# Designing a minibinder against a bacterial EndoU nuclease domain

The target is a bacterial EndoU nuclease domain-containing protein from Bacillaceae.

Target sequence: MKHIYHGEINWRGEAVGYHHESMMGGKIILGTEKKPDSNGVYEAKVEVEGKEKTFKSSFFPKEWDRVQVLQAINEAFENKKYIKGNRYSGVSASGIPIIICLNKKGTIITAFPVYKGG

Starting binder: MKLAEKLTFGGKTIEVWYNVEDGKPISPIVAKLTHDGKTYTVDIELDENAEDPEQEFNQTGNQAMDFVVDEQEEAEEQ

Predicted complex (target, then binder):
Amino acid sequence: MKHIYHGEINWRGEAVGYHHESMMGGKIILGTEKKPDSNGVYEAKVEVEGKEKTFKSSFFPKEWDRVQVLQAINEAFENKKYIKGNRYSGVSASGIPIIICLNKKGTIITAFPVYKGG
Amino acid sequence: MKLAEKLTFGGKTIEVWYNVEDGKPISPIVAKLTHDGKTYTVDIELDENAEDPEQEFNQTGNQAMDFVVDEQEEAEEQ
């Protein structure tokens, strides 16, 4: 597949840093960002259509572009290990732990960095 | 069950439900999506022994929503 984006999130989480707000239009709620960890990963609350989403989201470093995000996910995919259910864990070349969730067909449904701050 | 989330977007309504035992969320986390009068449901396993229970709850809730959207999109695009 040309696209690392093959298990693409482009119809589910196009915006960099939201990584699977496939409900699109998610906005980071000002003042809710946690301090980035040593890898630059952070957590924040998001708003969807004027309502705060219950589940916080983790984000790749703010300065990354979409290509860097997809590269990291692909790197983690290449060394992924099964955890449970639909979840796998891999590590990017930069050392970010990434959870990758696959459906039964092996398609990446979601992938997100693991925040180690706090 | 308790309602954790209800969002509406793009003609879709997603609800996320969960059960509680001893004051803690337990498996499964259930996402239900309604679109064009059709309903889709997925159950996602919660690690009840996670070292960071809040992070686990957030990750699992988000996963449930992503998976139910995928199920709806695959079903309606075929």

Every structure and binding outcome here was computed, not measured.

## The binder's sheet and the target's Phe55 region

The first variant combined Val16→Gly, Asp47→Glu and Glu56→Gln, and the predicted verdict was a severely impaired binder. No reliable pose emerged. In the starting design, which remained the template, Val16 on the second strand touched target Phe55, loop residue Asp47 lay against target Lys84, and helical Glu56 paired with target Lys84 and Arg87. Losing hydrophobic bulk or negative charge could each have mattered.

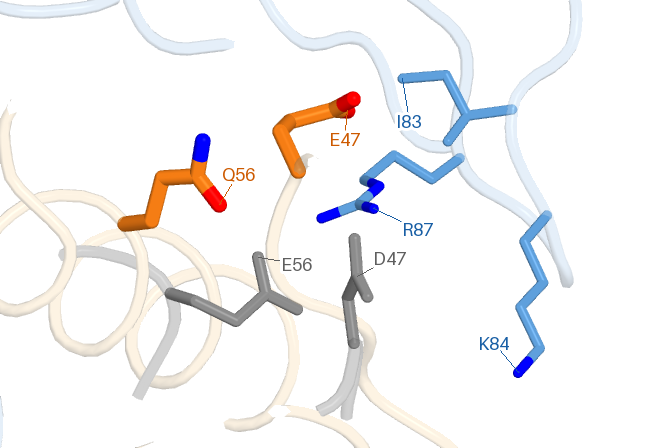
Glu56→Gln and Asp47→Glu near target Ile83, Lys84 and Arg87, with old side chains gray, new ones orange and target residues blue. Only one of the repeated predictions is pictured each time, with dashes for its possible hydrogen bonds; the text goes by what most predictions agree on, which may be fewer bonds.

Glu5→Met, Asp47→Tyr and Phe67→Lys rendered the binder less potent in the prediction. On the first strand, Met5 kept its packing but could not reproduce the glutamate's hydrogen bonds to target Thr54. Tyr47 gained contact with target Ile83. On the helix, Phe67 had covered target Asn86, Cys101, Leu102, Asn103 and Ile109, whereas lysine only grazed Asn86 and Ile109. Either loss might have outweighed the gain.

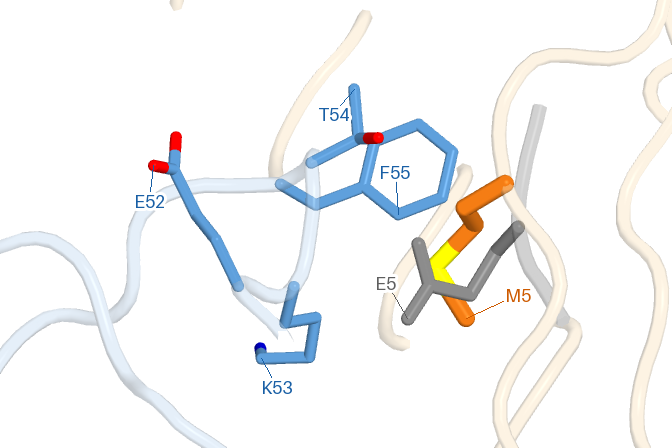
Glu5→Met beside target Glu52, Lys53, Thr54 and Phe55.

Against the template, Phe57→Tyr likely lost on binding. Both rings at this helix position met target Phe55, although binder Glu5 lost its contact there in the variant. The hydroxyl found no target partner and may have been a burden in a hydrophobic spot.

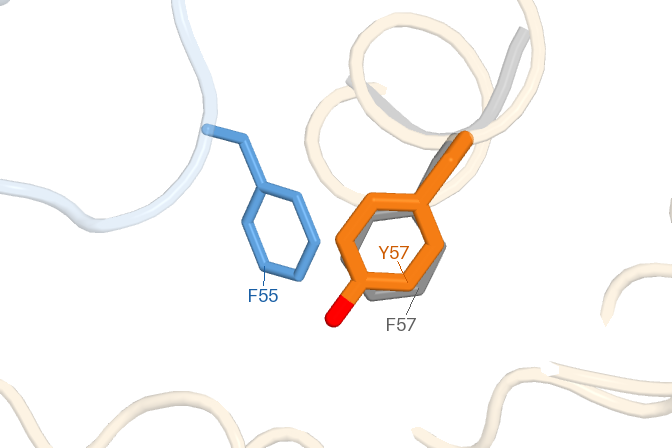
Phe57→Tyr beside target Phe55.

With Glu5→Ser, Asn62→Lys and Asp66→Thr, predicted binding fell sharply. The complex could not be modelled reliably. All three original residues had made hydrogen bonds to the target: Glu5 to Thr54, and on the helix, Asn62 to Lys53 and the Lys56 backbone, and Asp66 to Thr110. A lysine placed beside target Lys53 may also have been repelled.

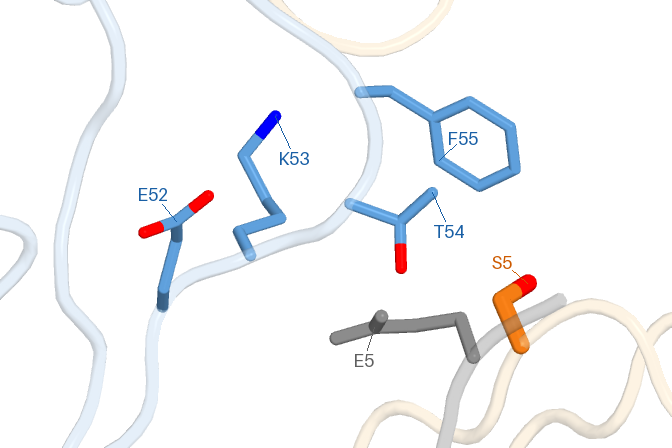
Glu5→Ser, laid onto the template's pose, near target Lys53, Thr54 and Phe55.

## The helix along the target's Lys56, Arg87 and Phe112

Carrying Asn58→Glu, the modelled complex appeared about as stable as the template's. This helix residue still lay against target Phe55 and Lys56, but traded a hydrogen bond to the Lys56 backbone for a salt bridge to its side chain. A few contacts elsewhere lapsed, so gains and losses may have cancelled. The change was not kept.

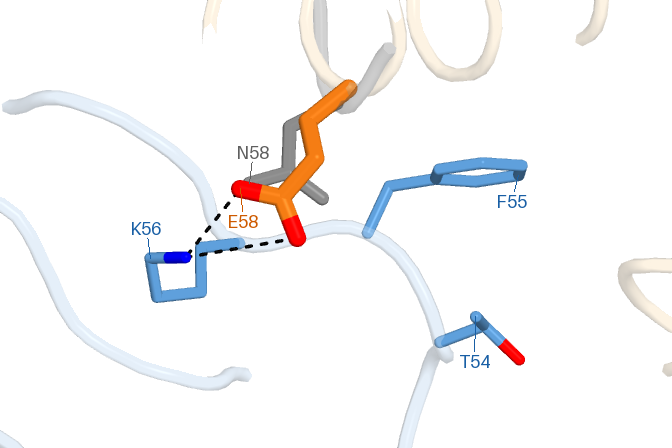
Asn58→Glu near target Thr54, Phe55 and Lys56.

For Thr60→Leu, the predicted verdict was an equivalent binder. Threonine had hydrogen-bonded to target Arg87, and leucine simply rested against it, as arginine's long side chain allows. That hydrogen bond seemed dispensable, but the template kept its threonine.

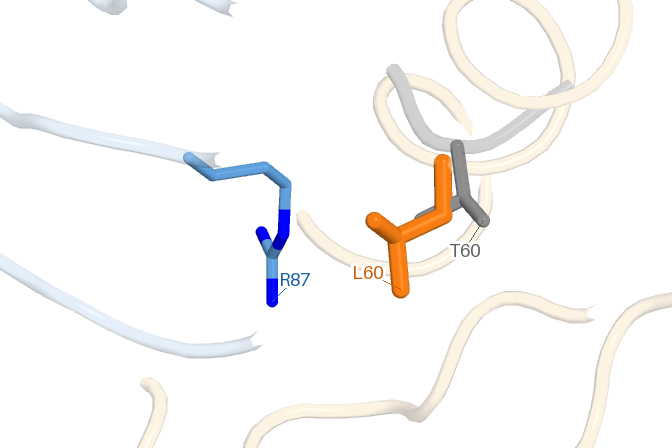
Thr60→Leu beside target Arg87.

Glu54→Leu and Asn58→Gly rendered the binder far less potent by prediction. No trustworthy pose was found. Binder Glu54, early in the helix, had no steady target contact, while Asn58 had engaged target Phe55 and Lys56. Glycine removes that side chain and tends to destabilize helices, though the leucine could not be cleared of blame.

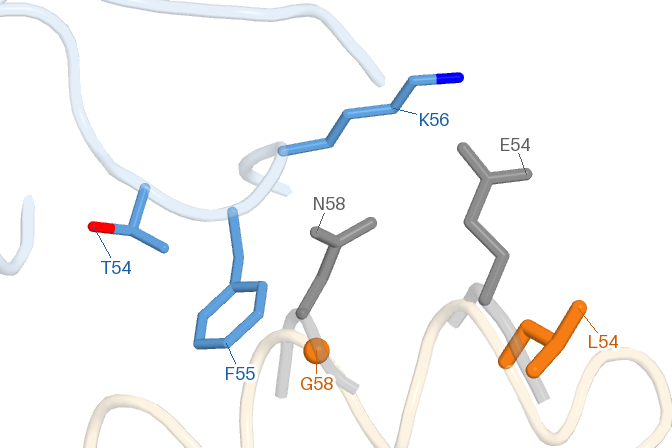
Asn58→Gly and Glu54→Leu near target Thr54, Phe55 and Lys56.

Against the template, Gln59→His likely won on binding. Both residues reached from the helix to target Phe112, and the flat imidazole may have suited that aromatic surface better. Meanwhile, target Lys84 switched its salt bridge from binder Glu56 to Glu45. This variant became the template.

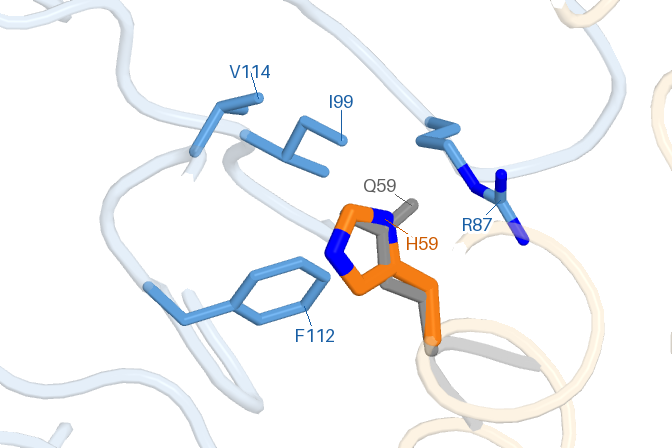
Gln59→His among target Arg87, Ile99, Phe112 and Val114.

## The Lys84 loop contact and the edges of the site

With Glu45→Asp and Asn62→Gln, predicted binding went down. In the binder's loop, the shorter Asp45 lost the salt bridge to target Lys84 and scarcely reached it. The longer Gln62 kept a hydrogen bond to target Lys53 and touched His20, but lost the bond to the Lys56 backbone. Both changes preserved the functional group, suggesting that reach mattered at one or both sites.

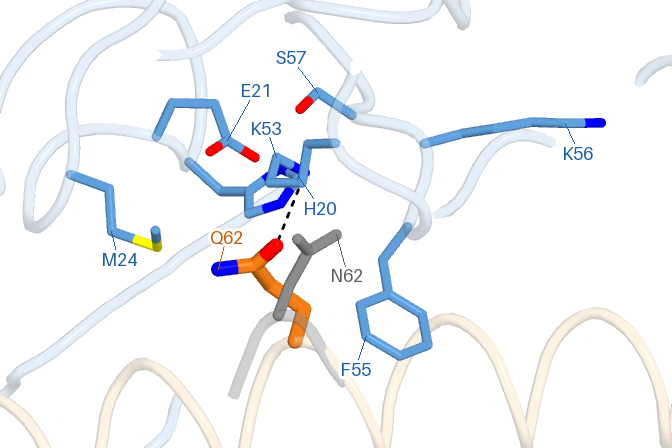
Asn62→Gln near target His20, Lys53, Phe55 and Lys56.

Carrying Glu5→Leu, Glu56→Tyr and Gln63→Ile, the complex appeared far less stable in the calculation. It settled into no dependable arrangement. The changes removed the groups with which Glu5 had bonded to target Thr54, and Glu56 and helical Gln63 to target Arg87. More hydrophobic replacements probably served these polar partners poorly.

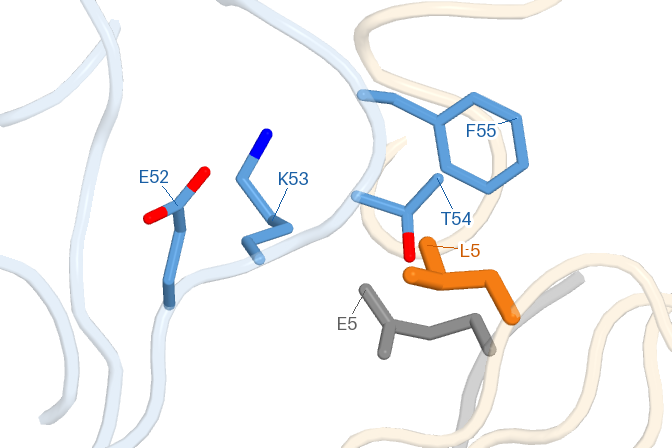
Glu5→Leu, laid onto the template's pose, near target Lys53, Thr54 and Phe55.

For Leu7→Phe, Phe9→Met and Glu48→Gln, the predicted verdict was a binder on par with the template. On the first strand, Phe7 kept target Val48 but lost Lys51 and Lys53, while Met9 kept target Glu49 but lost Val48. Loop residue Gln48 gave up a salt bridge to target Lys84, which binder Glu56 picked up, perhaps in compensation. None of the changes was kept.

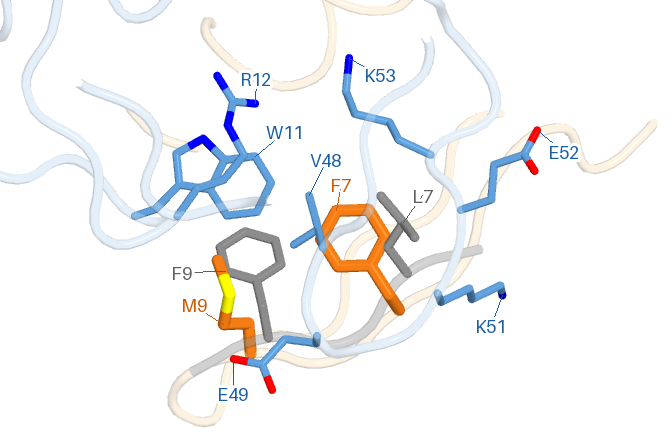
Phe9→Met and Leu7→Phe near target Val48, Glu49, Lys51 and Lys53.

Asp70→Asn left the binder neither more nor less potent in the prediction. Both side chains, far along the helix, lay against target Ile109, so the charge seemed to contribute little. The template stayed as it was.

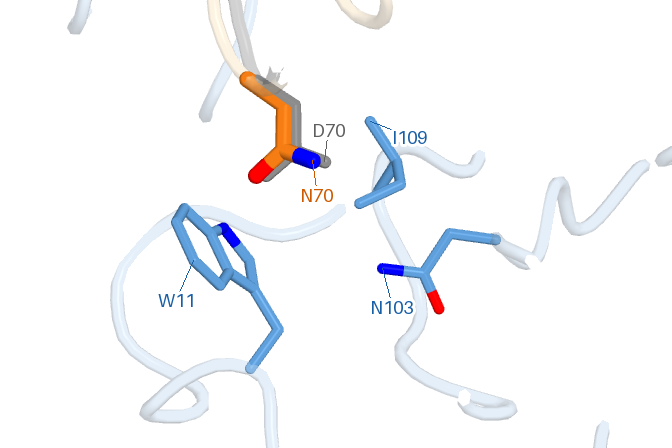
Asp70→Asn near target Trp11, Asn103 and Ile109.

Against the template, Glu48→Pro and Gln55→Met likely lost on binding. Proline removed a loop salt bridge to target Lys84. On the helix, Gln55 had hydrogen-bonded to target Glu43 and the Tyr115 backbone, while methionine only brushed Val114 and Tyr115. The Glu48 bridge had been lost before without a net cost, which points toward the missing amide or proline's constraint on the loop.

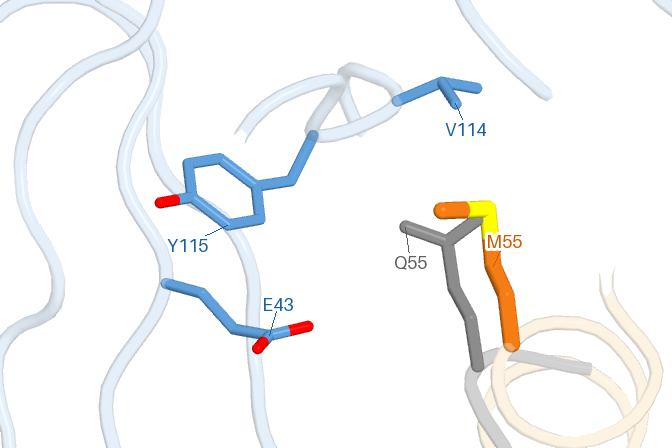
Gln55→Met near target Glu43, Val114 and Tyr115.

## The helix over the target's Ile109

With Glu21→Lys and Asp70→Tyr, predicted binding went up. Binder position 21, in a loop, had no steady target contact before or after. Tyr70 met target Ile109 as aspartate had, plausibly offering it more nonpolar surface, though an indirect effect of the lysine could not be excluded. Both changes entered the template.

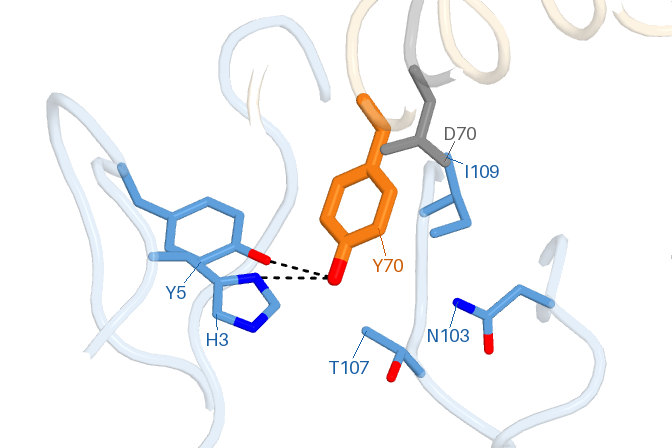
Asp70→Tyr near target Asn103, Thr107 and Ile109.

Carrying Phe9→His and Phe67→Tyr, the modelled complex appeared less stable than the template's. His9 added hydrogen bonds to target Glu49 and the Trp11 backbone. Tyr67 kept target Asn86, Asn103 and Ile109 but lost Cys101 and Leu102. Its hydroxyl may have stopped the ring from seating fully, although the pair was not tested separately.

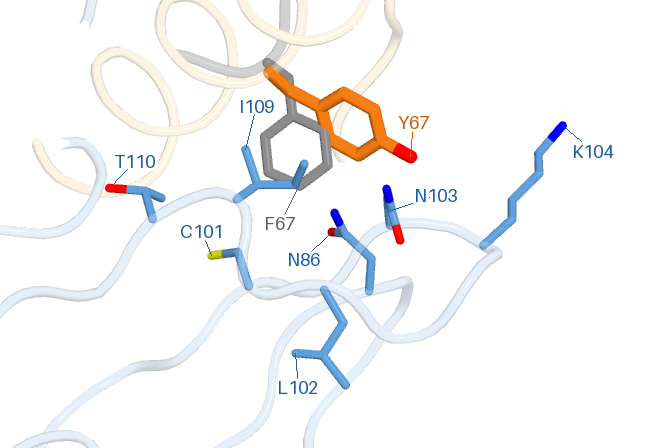
Phe67→Tyr among target Asn86, Cys101, Leu102, Asn103 and Ile109.

## The polar contacts of the strand and helix

For Glu5→Asp, Asn58→Asp and Gln63→Glu, the predicted verdict was an improved binder. Asp5 kept the hydrogen bonds to target Thr54, though it no longer reached Phe55. Asp58 retained the bond to the target's Lys56 backbone and added a salt bridge, a combination Glu58 had not achieved. Glu63 formed a salt bridge with target Arg87 and a hydrogen bond to Asn86. Adding charge without changing shape at 58 and 63 plausibly helped, and all three changes were carried forward.

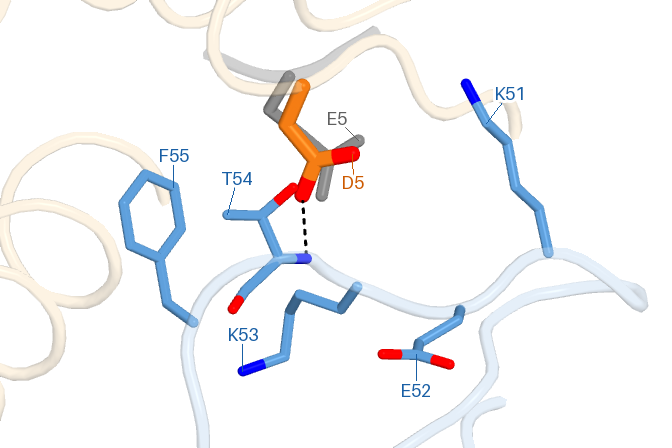
Glu5→Asp near target Lys51, Lys53, Thr54 and Phe55.

Ile14→Glu and Asp66→Tyr rendered the binder far less potent by prediction. No convincing complex formed. Ile14, on the second strand, had no steady target contact, but a charge there may have disturbed the binder's fold. Alternatively, tyrosine may have been too bulky where Asp66 had hydrogen-bonded to target Thr110.

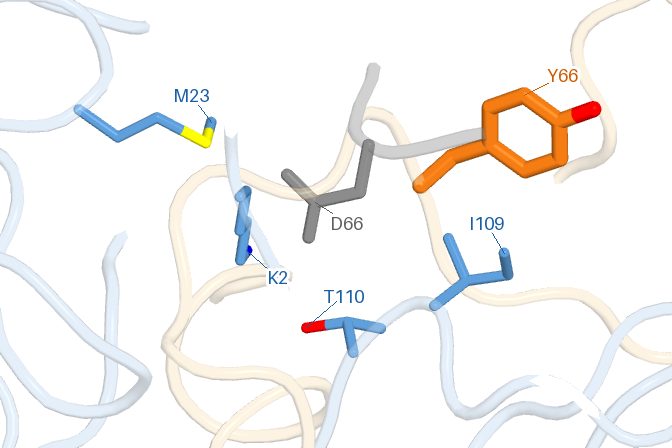
Asp66→Tyr, laid onto the template's pose, near target Lys2, Met23, Ile109 and Thr110.

Against the template, Glu45→Gln and Asp58→Tyr likely lost on binding. Neutral Gln45 let go of target Lys84. Tyr58 reached target Glu43 and Ser57 but gave up both the salt bridge and the backbone hydrogen bond to Lys56. The broader contact apparently did not repay the lost polar interactions.

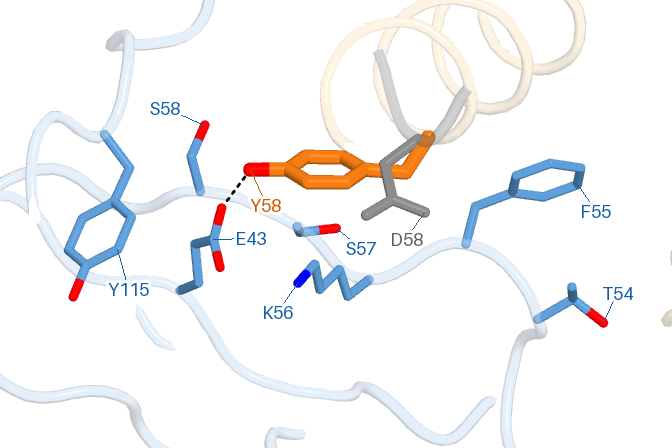
Asp58→Tyr near target Glu43, Phe55, Lys56 and Ser57.

With His59→Ile, Asn62→Ile and Glu63→Asp, predicted binding fell steeply. The pose could no longer be assigned reliably. The changes removed the ring against target Phe112 and Val114, removed the amide bonded to target Lys53 and Lys56, and shortened the acid serving target Arg87. Two β-branched residues may also have strained the helix.

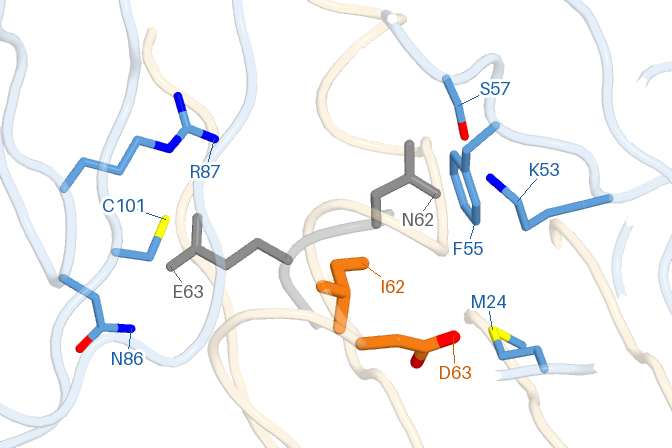
Glu63→Asp and Asn62→Ile, laid onto the template's pose, near target Lys53, Phe55, Asn86 and Arg87.

## The interface as a whole

The best design carried Glu5→Asp, Glu21→Lys, Asn58→Asp, Gln59→His, Gln63→Glu and Asp70→Tyr. It was predicted to bind far better than the starting design, with a confidently modelled interface.

Its sequence: MKLADKLTFGGKTIEVWYNVKDGKPISPIVAKLTHDGKTYTVDIELDENAEDPEQEFDHTGNEAMDFVVYEQEEAEEQ

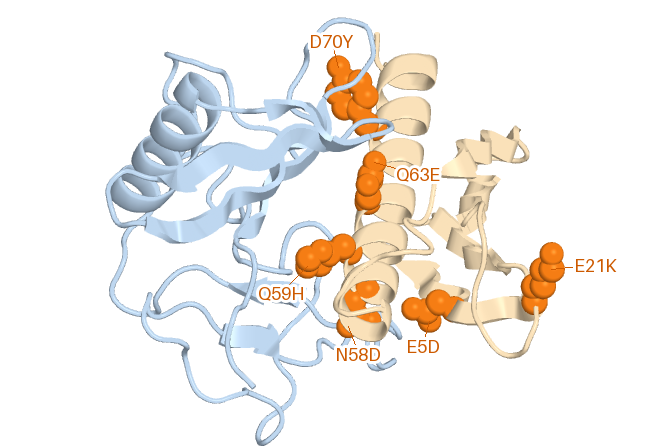
The whole complex, with the target pale blue, the binder pale orange and side chains that differ from the start as orange spheres.

The predictions favor a binder whose acids meet this target's basic residues at the proper reach: Asp58 for target Lys56, Glu56 and Glu63 for Arg87, and Glu45 for Lys84. They also favor hydrogen-bonding side chains at binder Asp5, Gln55, Asn62 and Asp66, serving target Thr54, Tyr115, Lys53 and Lys56, and Thr110, respectively.

Between these polar anchors, the models favor rings: binder Phe57 against target Phe55, His59 against Phe112 and Val114, Phe67 across the patch from Cys101 to Ile109, and Tyr70 over Thr107 and Ile109. Binder positions 7, 9 and 60 appeared more forgiving.

The predictions argue against hydroxylating Phe57 or Phe67, putting glycine at binder positions 16 or 58, shortening or neutralizing Glu45, and replacing the polar anchors with hydrophobic residues. Most of these preferences came from combined changes and remain inferences; only the benefit of His59 and the cost of Tyr57 were isolated.